Target, the single-stranded DNA-binding protein of Candidatus Cloacimonadota: MSEIRLPSINRVLITGRLTADPNLNFTPDGVPVLNFRIASDRGYKDREGNWQKTVAFVSVSIWREQAERLAEVLHKGSAVFVEGRLQSRSWEIEGQKRNIVEISAWRIQNLQKVTVEVKEEAKEQEEISEAETQPPDDDLPF

Starting minibinder: QSRRELFRFLYRRLSPRMRRHFYRYYRRLRRYGVSPERIRRKLQQLVRAYRQGASQPEIMKMFFQMLREAYREANQ

Predicted structure:
């Protein structure tokens, strides 16, 4: 008699707007993590044919290079596309166990500032490359 | 204390990964047009926080907040 082995499928695609400015933190080892919450709206018609709206509030985390880049530009009200997986986080406060389900994202797009961010990122990357090959005399540490 | 001295003080005490973030934030503040004197005052604040026991993550978060503010000023 064989036992069913459950497939490992866990993928979330969602859009929404940040409910507040995002929160950037660092691990002791210096790995950045960005946490924020989005409101994701869905319209539907009720039984009487009237349009209604429901809202899902979803917590999102993202790590490393994307965390820093997004933390600089995202703010309350920013529209984003999020792709990732559902993940549970648990902790204990004053003896009470708490847990939430959140999206652990591997891809986030800022839907309102893409053009500006692309230009800035390209220029910054160019400047960083130049600095690494030619250290400035008076504005960089030795 | 000069801006260079304050920067060097923190930089030498940060882990390698934190150093990269720290240096990058400094460079971006200058790119956004933040004056050297504003940066010096912030670095002084960070050094004081460090001497009062703030962790490296806390120091980095404080410095990053200035970067976010500068970004908003530059794009408004």
């Amino acid at each position: 008699m064989s036992e069913i082995r459950l497939p490992s499928i866990n993928r979330v695609l969602i859009t929404g707007r940040l409910t507040a400015d995002p929160n950037l933190n660092f691990t002791p080892d210096g790995v950045p993590v960005l946490n924020f919450r989005i409101a994701s709206d869905r319209g539907y018609k009720d039984r009487e044919g009237n349009w209604q709206k429901t809202v899902a509030f979803v917590s999102v985390s993202i790590w490393r290079e994307q965390a820093e880049r997004l933390a600089e530009v995202l703010h309350k009200g920013s529209a984003v596309f999020v792709e990732g997986r559902l993940q549970s986080r648990s902790w204990e406060i004053e003896g009470q166990k708490r847990n939430i389900v959140e999206i652990s994202a591997w891809r986030i797009q800022n839907l309102q500032k893409v053009t500006v961010e692309v230009k800035e990122e390209a220029k910054e990357q160019e400047e960083i490359s130049e600095a690494e090959t030619q250290p400035p005399d008076d504005d960089l540490p030795f | 204390q000069s801006r260079r001295e304050l920067f060097r003080f923190l930089y030498r005490r940060l882990s390698p990964r934190m150093r990269r973030h720290f240096y990058r934030y400094y460079r971006r503040l200058r790119r956004y047009g933040v004056s050297p004197e504003r940066i010096r005052r912030k670095l002084q604040q960070l050094v004081r926080a460090y001497r009062q026991g703030a962790s490296q993550p806390e120091i980095m978060k404080m410095f990053f907040q200035m970067l976010r503010e500068a970004y908003r000023e530059a794009n408004q």

All structures and changes in binding described here were predicted by a computational model, and none was measured.

## Mutant 1: R4E + Y25R + K61I

The model said R4E + Y25R + K61I greatly weakened the interface, and it could not place the mutant with confidence. In the starting binder, Y25 on helix 2 had packed against target F26 and E68 and hydrogen-bonded to E68. Binder K61 on helix 4 had hydrogen-bonded to target N23 and N25, which an isoleucine side chain cannot do, while R4 only grazed the target's acidic tail. Any of the three mutations could have contributed. The starting design remained the incumbent.

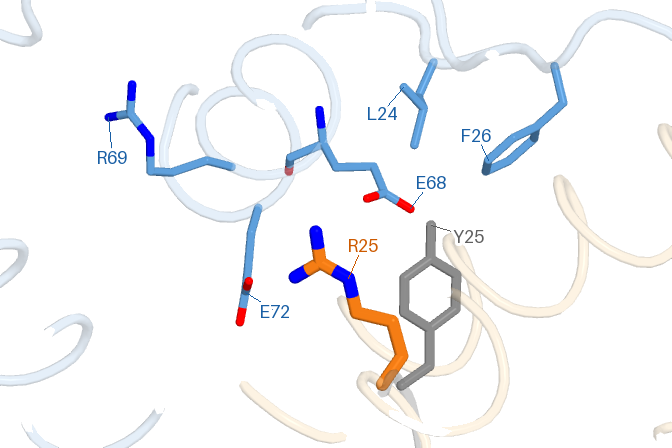
Y25R laid onto the earlier pose near target F26, E68 and E72, with the old side chain gray, the new one orange and target residues blue. Only one of the repeated predictions is pictured each time, with dashes for its possible hydrogen bonds; only those that persist from model to model count as bonds in the text.

## Mutant 2: R31D

As I read the prediction, R31D was a large loss for binding, and it was dropped. Binder R31, on helix 2, had only brushed target E124 and E127, yet the mutant had no reliable pose. So light a contact hardly explained the result, though a negative charge facing these glutamates may have been repelled.

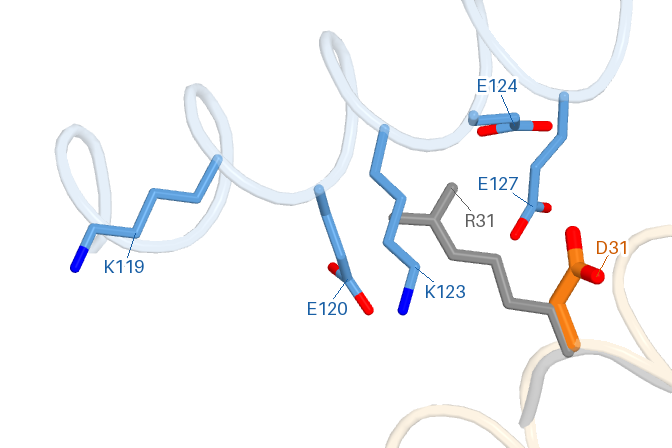
R31D laid onto the earlier pose, with target K123, E124 and E127.

## Mutant 3: F64H

The F64H variant was predicted to engage the target more strongly than the incumbent did. Binder F64, on helix 4, had packed against target L24, A71 and E72. Histidine kept that packing and added a hydrogen bond to the backbone of target E68, suggesting that this spot suited a flat ring with a polar edge. Binder R68 also settled against target A71 and E72, while binder K61 lost its bond to target N25. This mutant became the incumbent.

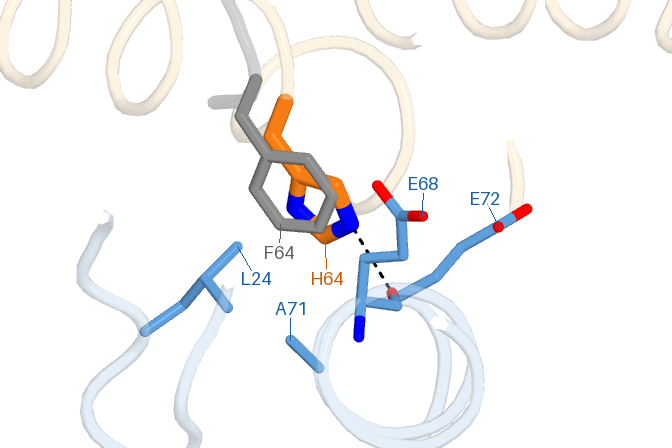
F64H with target L24, E68, A71 and E72.

## Mutant 4: R3A + Y23K + R28K

For mutant R3A + Y23K + R28K, predicted binding was enhanced. Binder position 3 gave up its salt bridge to target D139 and merely grazed P141. On binder helix 2, K23 kept the tyrosine's contact with target L140 but not A131, and K28 kept the salt bridge to target E72 while letting go of E124. These losses did not explain the gain, and no single mutation could be credited. All three were carried forward.

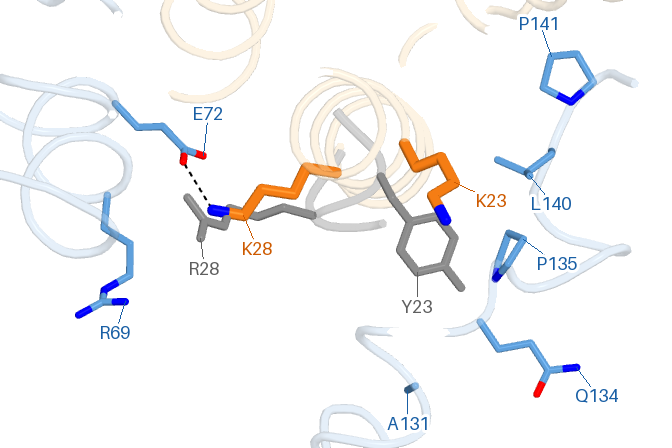
R28K and Y23K with target residues including E72, A131, L140 and P141.

## Mutant 5: Q45E

Given Q45E, the model expected essentially unaltered binding. Position 45, on binder helix 3, made no lasting contact with the target as either glutamine or glutamate. The added negative charge was probably too far from the interface to matter. The incumbent stayed.

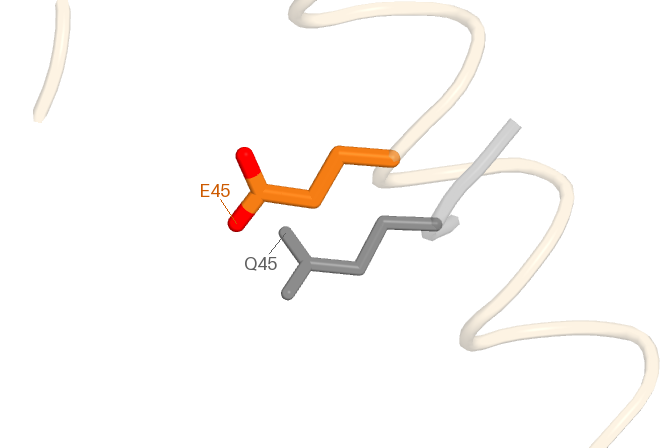
Q45E, with no target residue close enough to be drawn.

## Mutant 6: H21N

After H21N, the predicted affinity was much lower. Binder H21, on helix 2, had packed against target F26, P32 and E68 and hydrogen-bonded to both E68 and the G30 backbone. In the mutant the pose shifted, and asparagine bonded to target E72 and the A71 backbone instead. Binder R17 lost its hold on target D29 and V31. The histidine ring seemed to fix the binder's position in a way the smaller amide could not, and H21 was kept.

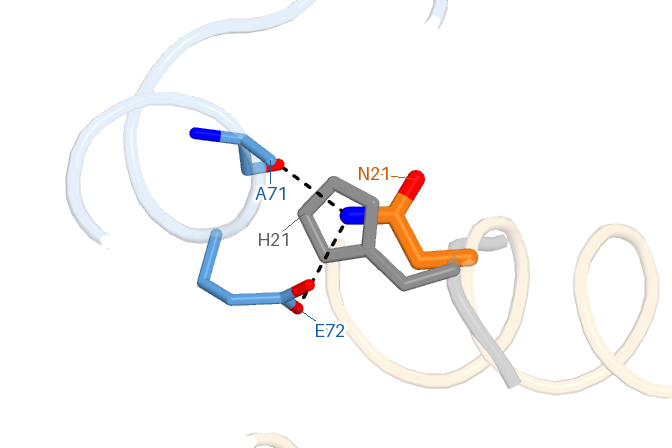
H21N with target A71 and E72, the old binder laid onto the new pose.

## Mutant 7: H64G

The model said H64G severely weakened the interface. Glycine lost the packing on target L24, A71 and E72 and the bond to the E68 backbone. Binder Y25 also came off target F26, and new contacts from binder M18 and L67 did not compensate. Since phenylalanine and histidine both did better, filling this space appeared important, though glycine may also have loosened the helix. The mutant was discarded.

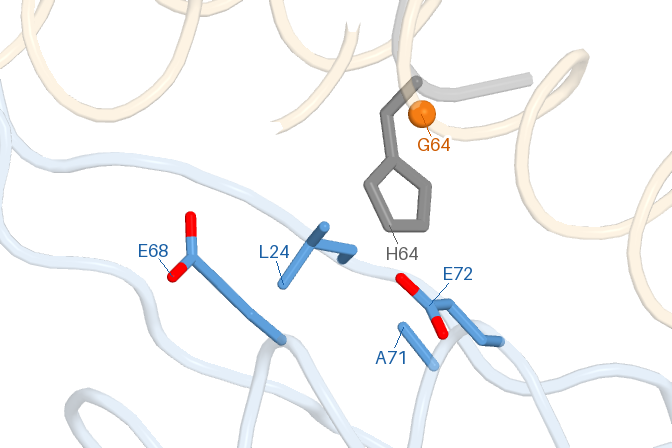
H64G with target L24, E68, A71 and E72.

## Mutant 8: Y32G

By my reading of the model, Y32G was a major loss for binding. Binder Y32, on helix 2, had lain against target E72 and hydrogen-bonded to it, and glycine did neither. Binder H64 also lost its packing on target E72 and its bond to the E68 backbone. The tyrosine probably helped seat both binder helices on this target helix, and it was retained.

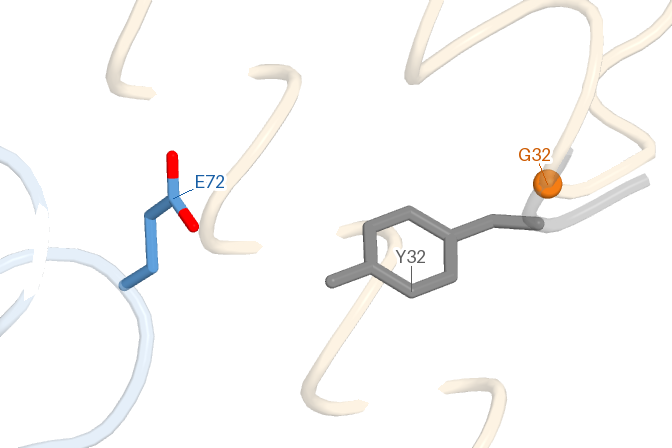
Y32G with target E72.

## Mutant 9: Y71W

The Y71W variant was predicted to engage the target far less strongly than the incumbent did. Binder Y71, on helix 4, had packed against target E72 and V73. With tryptophan the model found no trustworthy arrangement, so there were no new contacts to inspect. The larger ring may not have fitted, but that remained a guess. The incumbent was unchanged.

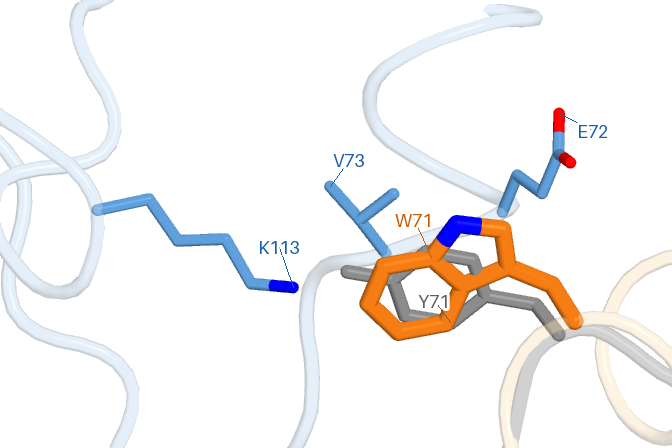
Y71W laid onto the earlier pose, with target E72, V73 and K113.

## Mutant 10: R30N

In mutant R30N, modelled binding was roughly preserved. Binder R30, on helix 2, had hydrogen-bonded to the backbone of D139 in the target's tail, whereas asparagine made no steady contact. Meanwhile binder K61 gained packing on target L24, and binder L67 on target E72. The lost bond was either worth little or offset by these gains. The mutation was not adopted.

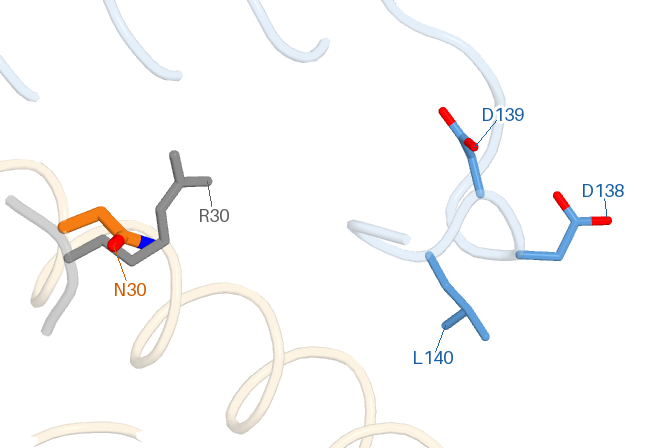
R30N with target D138, D139 and L140.

## Mutant 11: M18F

Given M18F, the model expected improved binding. Binder M18, on helix 2, had packed only against target G30. Phenylalanine kept that contact and also reached target F26, plausibly because a broad aromatic ring covered more of this nonpolar patch. Elsewhere binder K61 gained packing on target L24, and binder R72 lost its salt bridge to target D21. This mutant took over as the incumbent.

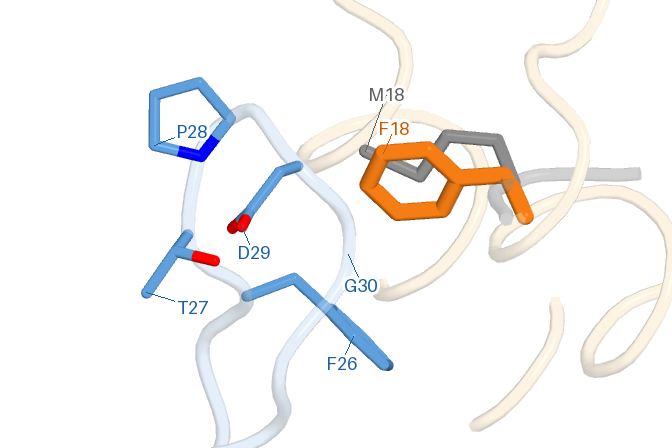
M18F with target F26, T27, P28, D29 and G30.

## Mutant 12: V34A

After V34A, the computed affinity was lower. Neither side chain at this binder loop position touched the target steadily, so the effect looked indirect. Binder Y32 and Y71 both lost their packing on target E72, and binder R4 traded contact with target F142 for a bond to the P141 backbone. Valine may have braced the end of helix 2, and it stayed.

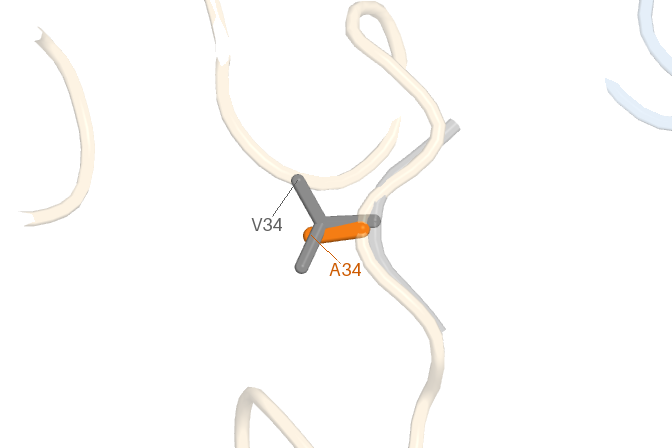
V34A, the old binder laid onto the new pose, with no target residue close enough to be drawn.

## Mutant 13: Y26L

The model said Y26L weakened the interface. Binder Y26, on helix 2, had packed along D139, L140 and P141 of the target's tail, while leucine reached only P141. The tail contacts rearranged, including a new salt bridge from binder R27 to target D139, and binder Y25 came off target F26. Leucine apparently could not cover the same stretch of tail. The mutant was set aside.

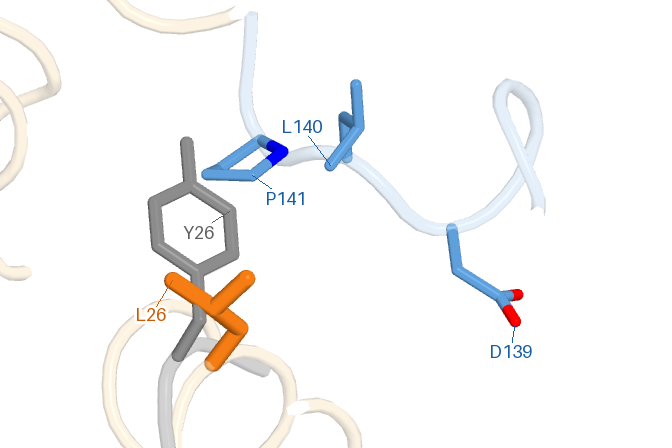
Y26L with target D139, L140 and P141.

## Mutant 14: K23V

As I read the prediction, K23V was a non-event for binding. In the current incumbent, binder K23 no longer held any steady target contact, and valine made none either. This helix 2 position seemed to need neither charge nor length. Lysine stayed in place.

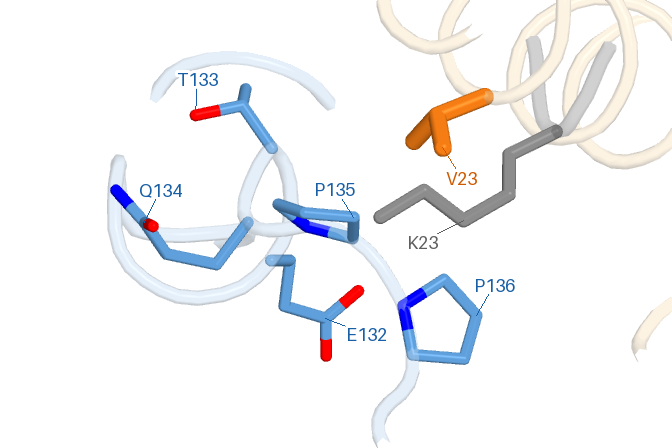
K23V with target E132, T133, Q134, P135 and P136.

## Mutant 15: P57I

The P57I variant was predicted to engage the target less strongly than the incumbent did. Isoleucine still packed on target F26 from binder helix 4, as proline had. However, binder K61 left target N23 and L24 for F26, and binder Y25 lost F26, although binder H21 gained packing on target E68. The branched side chain may have disturbed the close arrangement around that target ring. Proline was kept.

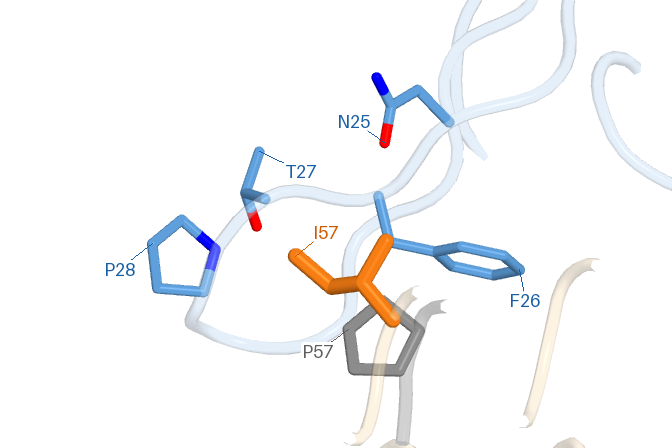
P57I with target N25, F26, T27 and P28.

## Mutant 16: Q44E

For mutant Q44E, expected binding was about preserved. Like its neighbor at 45, position 44 on binder helix 3 had no stable target contact before or after the mutation. This part of the binder again appeared to tolerate an acid, without benefiting from it. The incumbent stood.

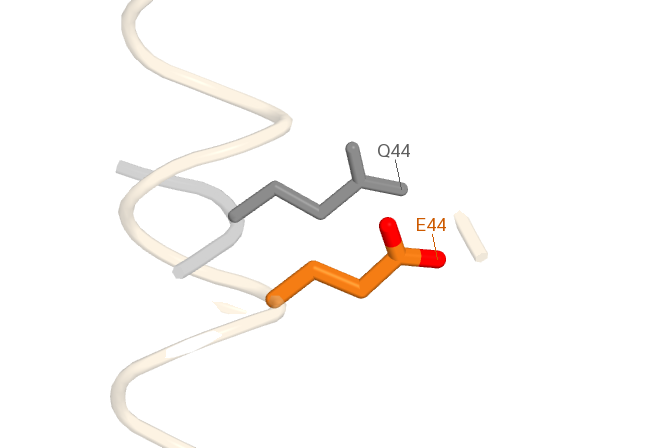
Q44E, with no target residue close enough to be drawn.

## Mutant 17: R8E + R17E + F18K

Given R8E + R17E + F18K, the model expected sharply diminished binding, and it gave no dependable pose. Binder R8 had packed on target F142. Binder R17 had bonded to the backbone of target D29 and packed on G30 and V31, while binder F18 covered target F26 and G30. The mutations put acids near acidic parts of the target and a charge on a nonpolar patch. Each was a plausible cause, but they could not be separated, and none was kept.

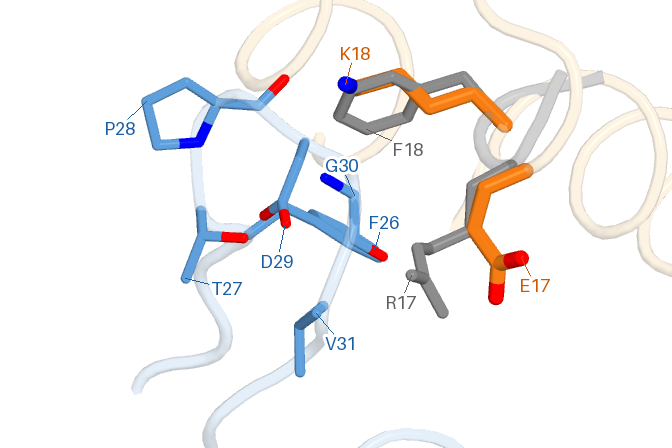
R17E and F18K laid onto the earlier pose, with target F26, D29, G30 and V31.

## Mutant 18: Y26F

After Y26F, the predicted affinity was far lower. Phenylalanine, like leucine, kept only target P141 and lost D139 and L140. Despite some new packing elsewhere, binder R17 came off target V31, binder K61 left target L24, and binder H64 lost its bond to the target E68 backbone. Both replacements lacked the hydroxyl, which had bonded to the target D139 backbone in the starting design and may have helped position the tail. The contacts did not clearly show why phenylalanine fared worse than leucine. Tyrosine stayed.

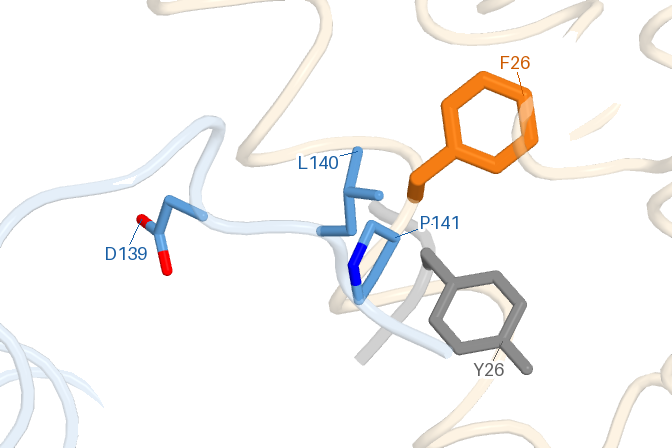
Y26F with target D139, L140 and P141.

## Mutant 19: R4I + R27N + L67N

The model said R4I + R27N + L67N greatly weakened the interface. Binder position 4 lost its packing on target P141 and F142, and position 67 lost target E72. Binder R27 had only skimmed target P136 and D139, whereas N27 packed on target I128 in a shifted pose. Contacts from binder R17, Y26 and Y32 were lost too. Removing support at both the tail and the E72 helix may have displaced the binder, but no mutation was isolated. The incumbent remained.

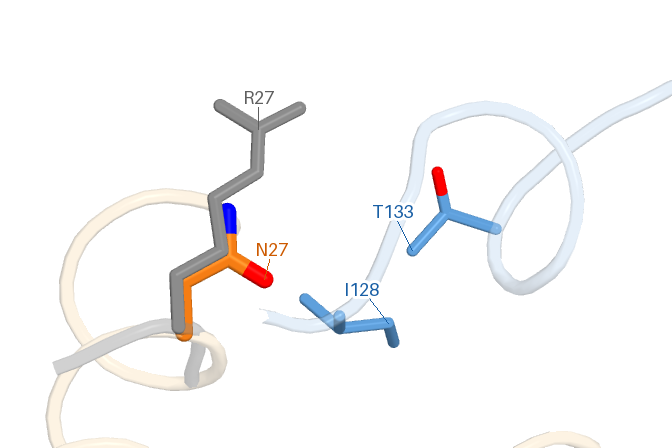
R27N with target I128 and T133, the old binder laid onto the new pose.

## The resulting design

The best design overall was mutant 11, which carried R3A + M18F + Y23K + R28K + F64H. It was predicted to bind far better than the starting design, with a confidently modelled interface.

Final sequence: QSARELFRFLYRRLSPRFRRHFKRYYRKLRRYGVSPERIRRKLQQLVRAYRQGASQPEIMKMFHQMLREAYREANQ

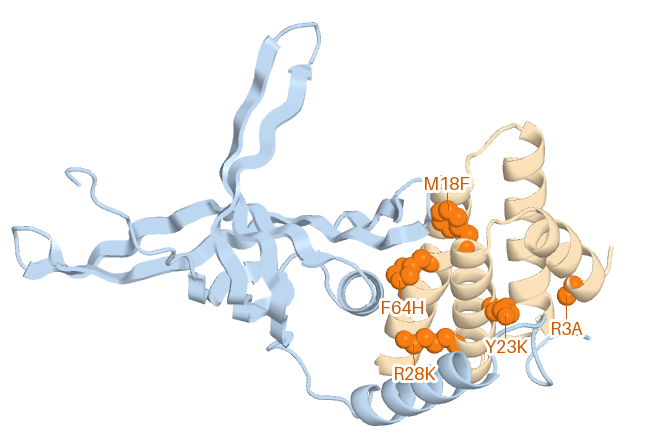
The whole final complex, with the target pale blue, the binder pale orange and the side chains that differ from the start as orange spheres.

## What this target wanted from a binder

Around target F26 and the D29 to P32 stretch, the predictions favored rings. Phenylalanine did better than methionine at binder position 18, histidine far better than asparagine at 21, and compact proline better than isoleucine at 57. Binder R17, Y25, M60 and K61 completed this patch, though none was mutated alone.

Along the target's E68 to V73 helix, the predictions favored side chains that could both pack and hydrogen-bond, notably binder H64 and Y32. At binder position 71, tyrosine was strongly preferred to tryptophan. Binder R24, K28 and R68 supplied positive charge for target E68, E72 and D21, respectively.

At the target's D139 to F142 tail, the model preferred tyrosine at binder position 26 over either purely nonpolar replacement, with binder R4, F7 and R8 packing alongside. Binder positions 23, 30, 44 and 45 tolerated the substitutions tried.

The predictions argued against stripping the rings from binder positions 21, 32 or 64, shrinking the loop residue V34, or placing an acid at position 31, near the target's glutamates. Overall, they favored well-fitted rings, polar where a hydrogen-bond partner was within reach, bordered by basic side chains.